Target, large ribosomal subunit protein uL6: MPKLAHISHSIALPEGASASIDGDVVTISKDGQSLSREFRHHKVEVRTGEGALEVFTNLPRRSDKALAGTWAAHLRNMTRGVDEGFEYRLKAVFSHFPMSLKVDGKQFMINNLFGEKVPRVAALPWSPAEVEVRVENKTDVVVKGADREKVGQTAANIESACKIKKRDRRVFQDGIYIVSKGA

Starting minibinder: ESLYEQVRRAMPRRDFRRFMRRFQRQVFARFRRILRESRSEEEQQRRFEELEEWQEAEQLAALAAAQ

The site on the target combines strand residues, including K91, V93, Y177 and V179, with loops around S95, H96 and Q173. The binder covers it mainly with its second and third helices. All structures and outcomes here are computed, and none has been measured.

## Mutant 1: S2->Y and E41->R

All told, the variant with S2->Y and E41->R is predicted to bind more strongly than the start. In the binder's opening loop, Y2 reaches target P98 where serine had no lasting contact, and binder Y4 joins it there. On helix 3, R41 trades glutamate's hydrogen bond to target S180 for a salt bridge with E87, despite the target's positive R89 nearby. Either edit could be responsible, and both are kept.

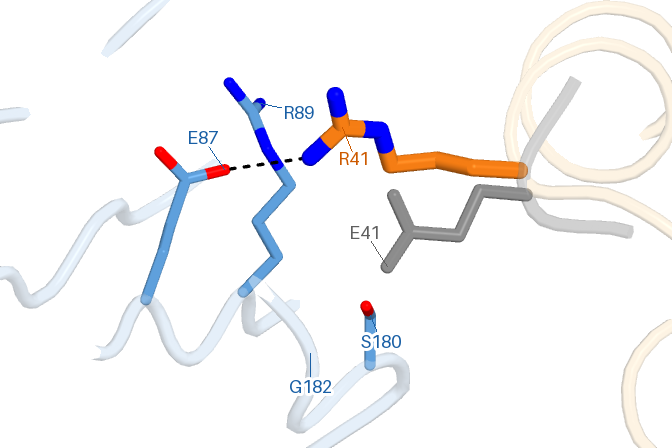
E41->R beside target E87, R89, S180 and G182, with the old side chain gray, the new one orange and target residues blue. Each close-up shows one of several predicted models, with close polar atoms joined by dashes; the discussion ignores those that don't recur across predictions.

## Mutant 2: S40->G

For S40->G, the computed call is no difference from the best design so far. Neither side chain at this loop position holds on to the target, so little is at stake. Serine stays.

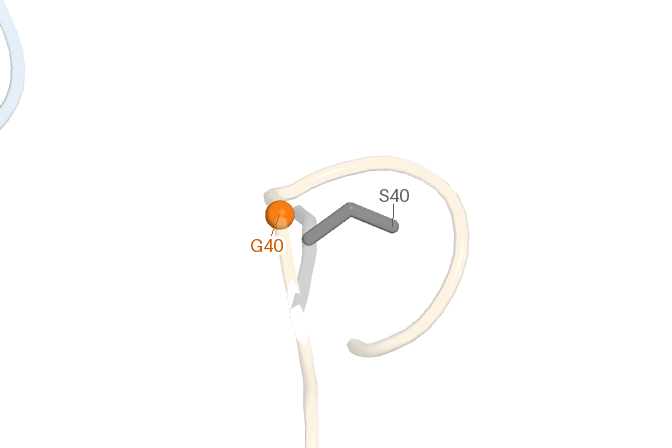
S40->G, with no target residue close enough to draw.

## Mutant 3: V27->F and R41->K

Adding V27->F and R41->K should make binding far weaker, and no reliable bound arrangement emerges. V27 on helix 2 only grazes target V93 and F94, but there may be no room for a ring. Lysine keeps the charge of R41 yet may pair less well with target E87. The effects cannot be separated, and both edits are dropped.

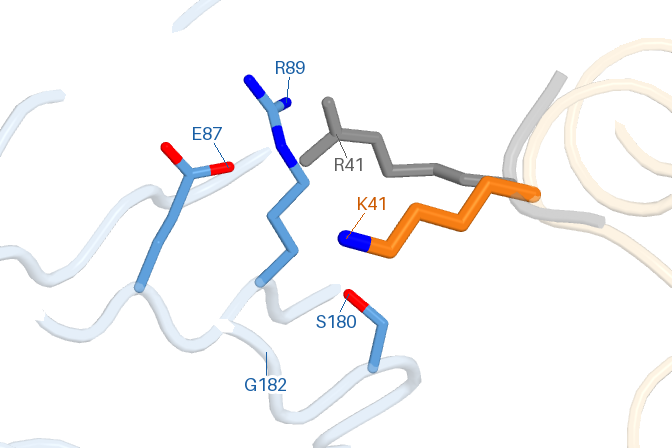
R41->K near target E87, R89, S180 and G182.

## Mutant 4: F23->L and Q45->E

With F23->L and Q45->E, modelled binding holds steady. On helix 2, F23 rests against target S95, while leucine leans on H96. On helix 3, position 45 goes from brushing target D140 to brushing R89. Gains and losses elsewhere seem to balance, and neither edit is kept.

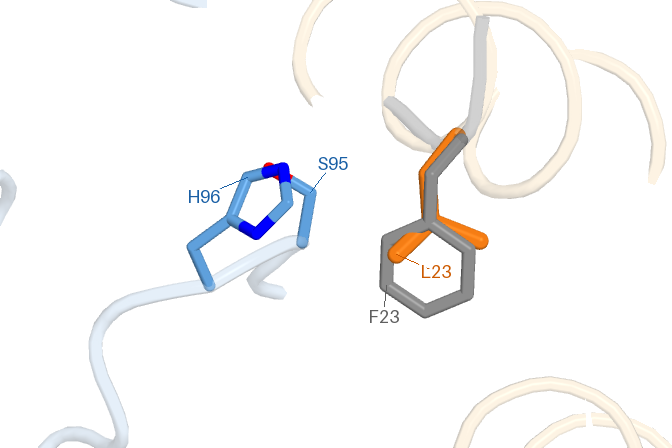
F23->L beside target S95 and H96.

## Mutant 5: P12->G and L60->E

The variant with P12->G and L60->E is expected to bind no differently. Loop position 12 and helix 3 position 60 stay clear of the target before and after, which probably explains why such different side chains pass. Neither is adopted.

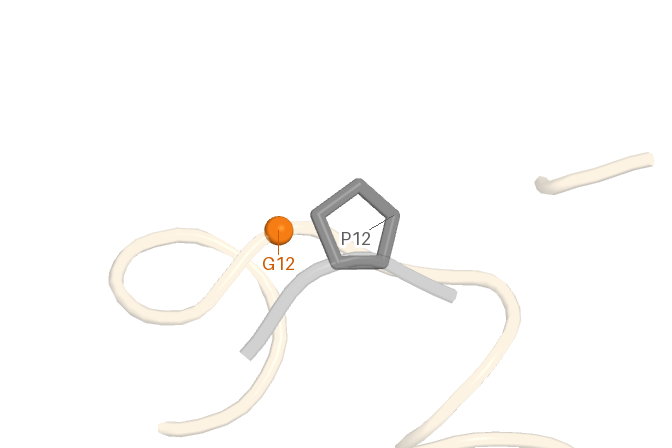
P12->G, with no target residue within drawing range.

## Mutant 6: F28->L and Q44->N

For F28->L with Q44->N, the prediction is far worse, with no dependable placement of the binder. F28 on helix 2 spreads across target V93, Q173, D174 and Y177, and Q44 on helix 3 hydrogen bonds to the backbone of target V179. Leucine offers less surface and asparagine less reach, so either could be costly. Both are discarded.

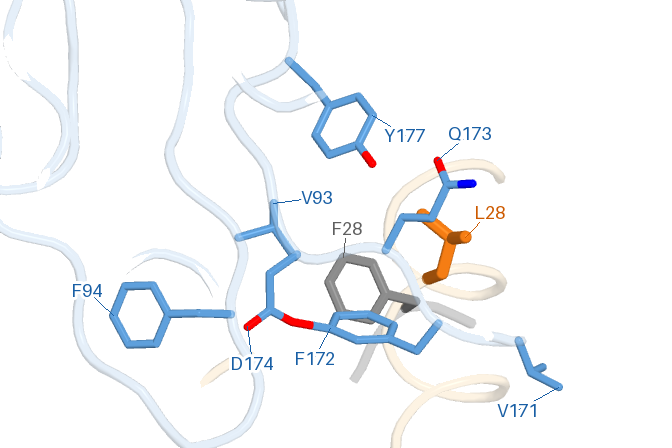
F28->L among target V93, Q173, D174 and Y177.

## Mutant 7: F28->Q and E52->N

Adding F28->Q and E52->N should weaken binding greatly, and the docking again becomes uncertain. A polar amide replaces the broad ring at position 28. On helix 3, E52 forms a salt bridge with target K91 and a hydrogen bond with T139, and neutral asparagine cannot supply that charge. Both changes are plausible causes, and neither stays.

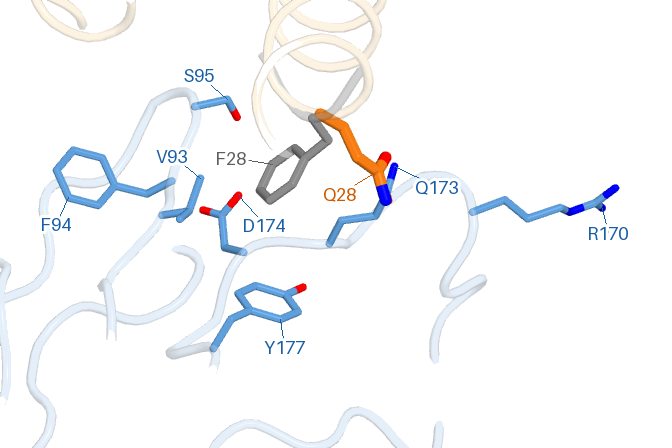
F28->Q, laid onto the earlier design's pose, near target V93, Q173, D174 and Y177.

## Mutant 8: E5->L

With E5->L, computed binding stays about level. This helix 1 position makes no persistent target contact in either form. The hydrogen bond from binder E52 to target T139 disappears, suggesting that it is dispensable. The edit is set aside.

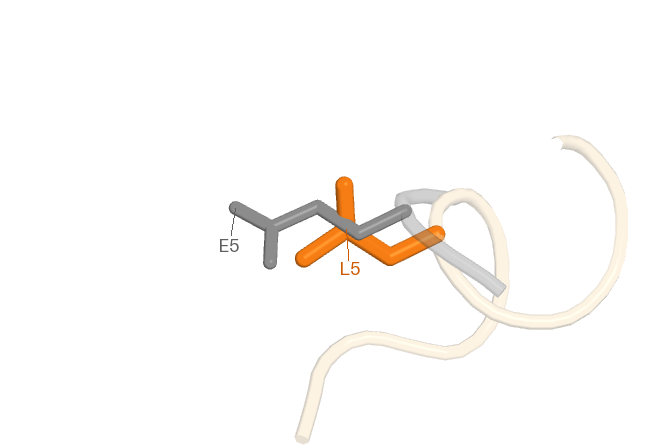
E5->L, with no target residue near enough to show.

## Mutant 9: Q24->S

All told, the Q24->S variant is predicted to bind about as well. On helix 2, serine gives up glutamine's contact with target S95 but still hydrogen bonds to the V171 backbone. A small polar group appears sufficient, though with no gain, glutamine remains.

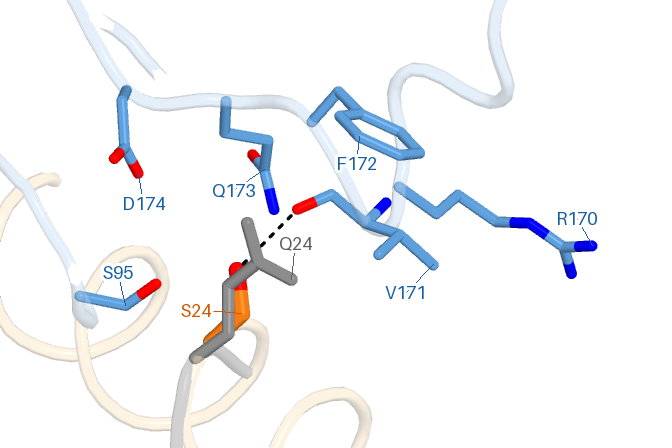
Q24->S near target S95 and V171.

## Mutant 10: Q24->T and F48->I

For Q24->T with F48->I, the modelled call is worse. Threonine hydrogen bonds to target S95 instead of the V171 backbone. On helix 3, F48 spans target K91 and V179, whereas isoleucine reaches only K91, and binder F31 also loses touch with K91. Thinner coverage of the strands may be to blame, but so may the switched bond. Neither edit is kept.

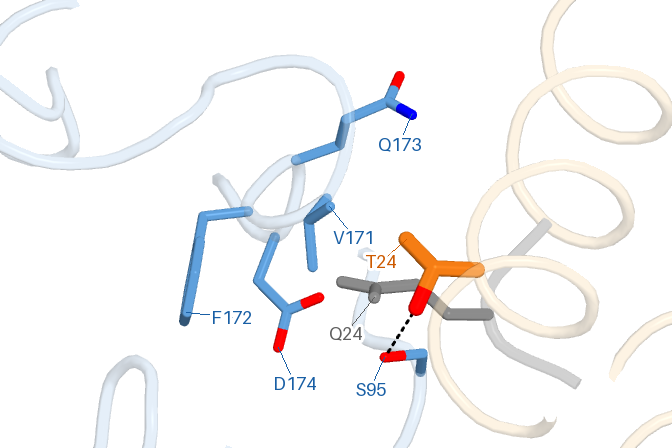
Q24->T near target S95 and V171.

## Mutant 11: F28->R

F28->R should make binding far weaker, and it leaves no trustworthy complex. This time the edit stands alone. Although target D174 offers an opposite charge, the patch around V93 and Y177 seems to need a flat, nonpolar ring, a reading consistent with the leucine and glutamine mutants. F28 stays.

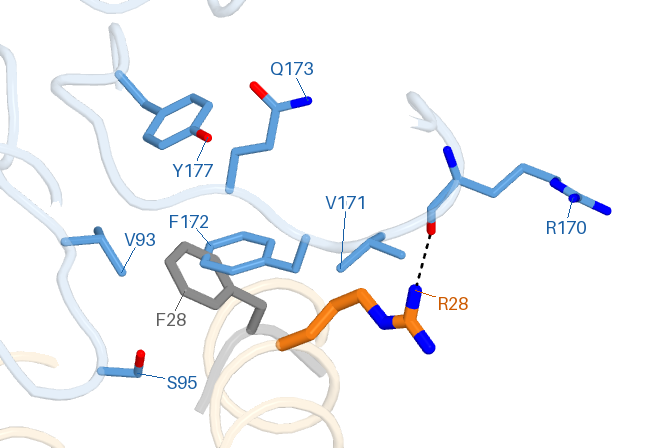
F28->R among target V93, Q173 and Y177.

## Mutant 12: Q44->V

With Q44->V, predicted binding drops sharply. Glutamine both lies against target V179 and hydrogen bonds to its backbone, while the short, nonpolar valine does neither. Together with the asparagine mutant, this suggests that the edge of the strand needs a polar group with enough reach. Q44 stays.

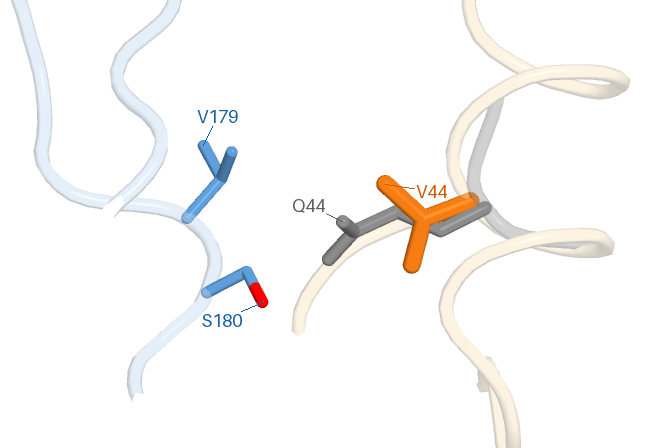
Q44->V beside target V179 and S180.

## Mutant 13: M20->A

The M20->A variant is expected to bind more strongly. Methionine on helix 2 touches target H96, and alanine does not. Binder Y4 also loses target F97 and P98, and binder R41 loses its salt bridge with target E87. These losses do not explain the gain, though alanine might relieve crowding or steady the helix. This becomes the best design so far.

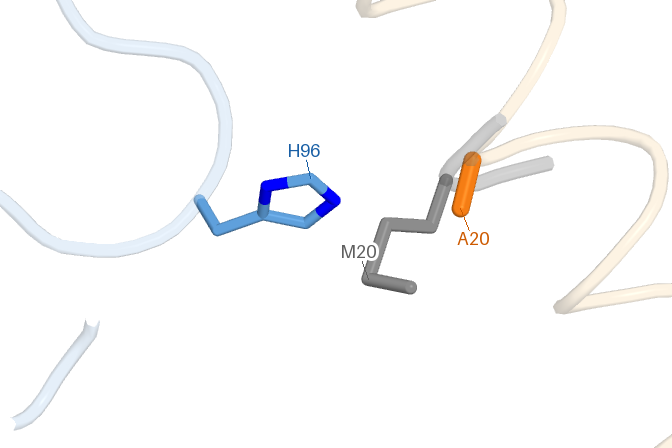
M20->A beside target H96.

## Mutant 14: E5->L and L51->F

For E5->L with L51->F, the computed call is better. Neither position, on helices 1 and 3, has a stable target contact before or after. Binder Y2, however, settles against target F94 and S95 and hydrogen bonds to the S95 backbone, while binder Q55 loses its bond to the F94 backbone. The effect therefore looks indirect. E5->L alone was neutral, but that was before M20->A, so L51->F cannot claim sole credit. Both are carried forward.

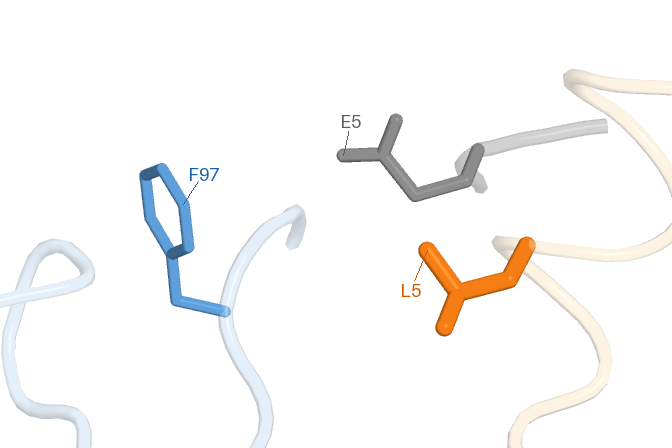
E5->L near target F97.

## Mutant 15: Y4->Q and F31->V

Adding Y4->Q and F31->V should make binding much weaker, and the binder finds no convincing position. Y4 on helix 1 lies against target S95 and H96 and hydrogen bonds to H96. F31 on helix 2 covers target K91, V93, Y177 and V179. Losing either ring could undermine the fit, and both edits are rejected.

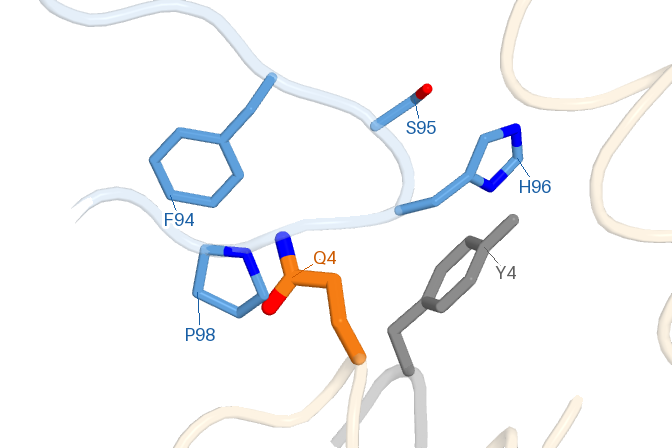
Y4->Q near target F94, S95, H96 and P98.

## Mutant 16: Y4->L and L35->F

With Y4->L and L35->F, modelled binding falls steeply. L4 touches target H96 and P98 but lacks tyrosine's hydrogen bond. On helix 2, F35 keeps leucine's contact with target V179 and adds F172. Binder Y2 shifts from target S95 toward M99 and K138, and binder Q24 loses its bond to target V171. The new contacts apparently fail to compensate, though neither edit can be singled out. Both are dropped.

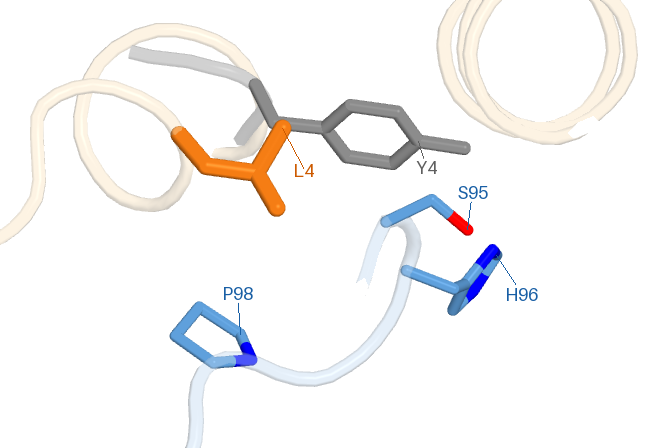
Y4->L near target S95, H96 and P98.

## The resulting design

The best design overall is mutant 14, which carries S2->Y, E5->L, M20->A, E41->R and L51->F. It is predicted to bind far better than the start, with a confidently modelled interface that again includes the salt bridge from binder R41 to target E87.

Final sequence: EYLYLQVRRAMPRRDFRRFARRFQRQVFARFRRILRESRSREEQQRRFEEFEEWQEAEQLAALAAAQ

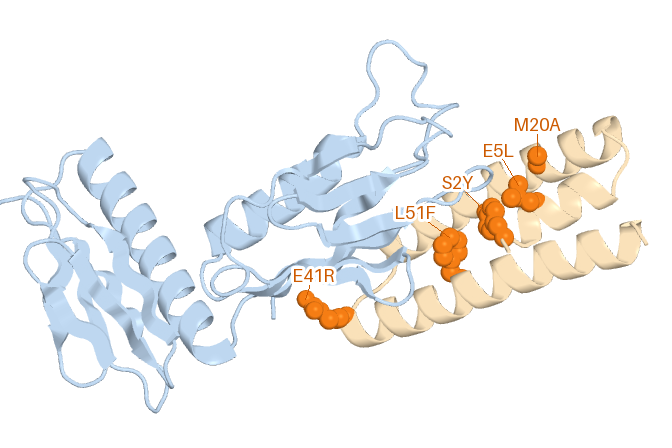
The final complex, with the target pale blue, the binder pale orange and side chains that differ from the start as orange spheres.

## What the target wants

The predictions favor an aromatic center, with binder F28, F31 and F48 covering the target surface around K91, V93, Y177 and V179, and L35 alongside. They also favor a long polar side chain at binder position 44 to meet the target's V179 backbone. The evidence is clearest for F28 and Q44, each of which was changed alone.

Around this center, the favored design sets Y2 and Y4 against the target loop from F94 to P98. It pairs binder R41 with target E87 and binder E52 with target K91, and hydrogen bonds binder R32 to target Q173. Position 24 accepts glutamine or serine, either of which reaches the target's V171 backbone, and position 20 does better with alanine than methionine.

The predictions argue against shrinking the central rings, putting a polar or charged group at position 28, or shortening Q44. Added bulk at 27 or 35 and replacements for Y4 are suspect too, although these were tested only alongside other edits.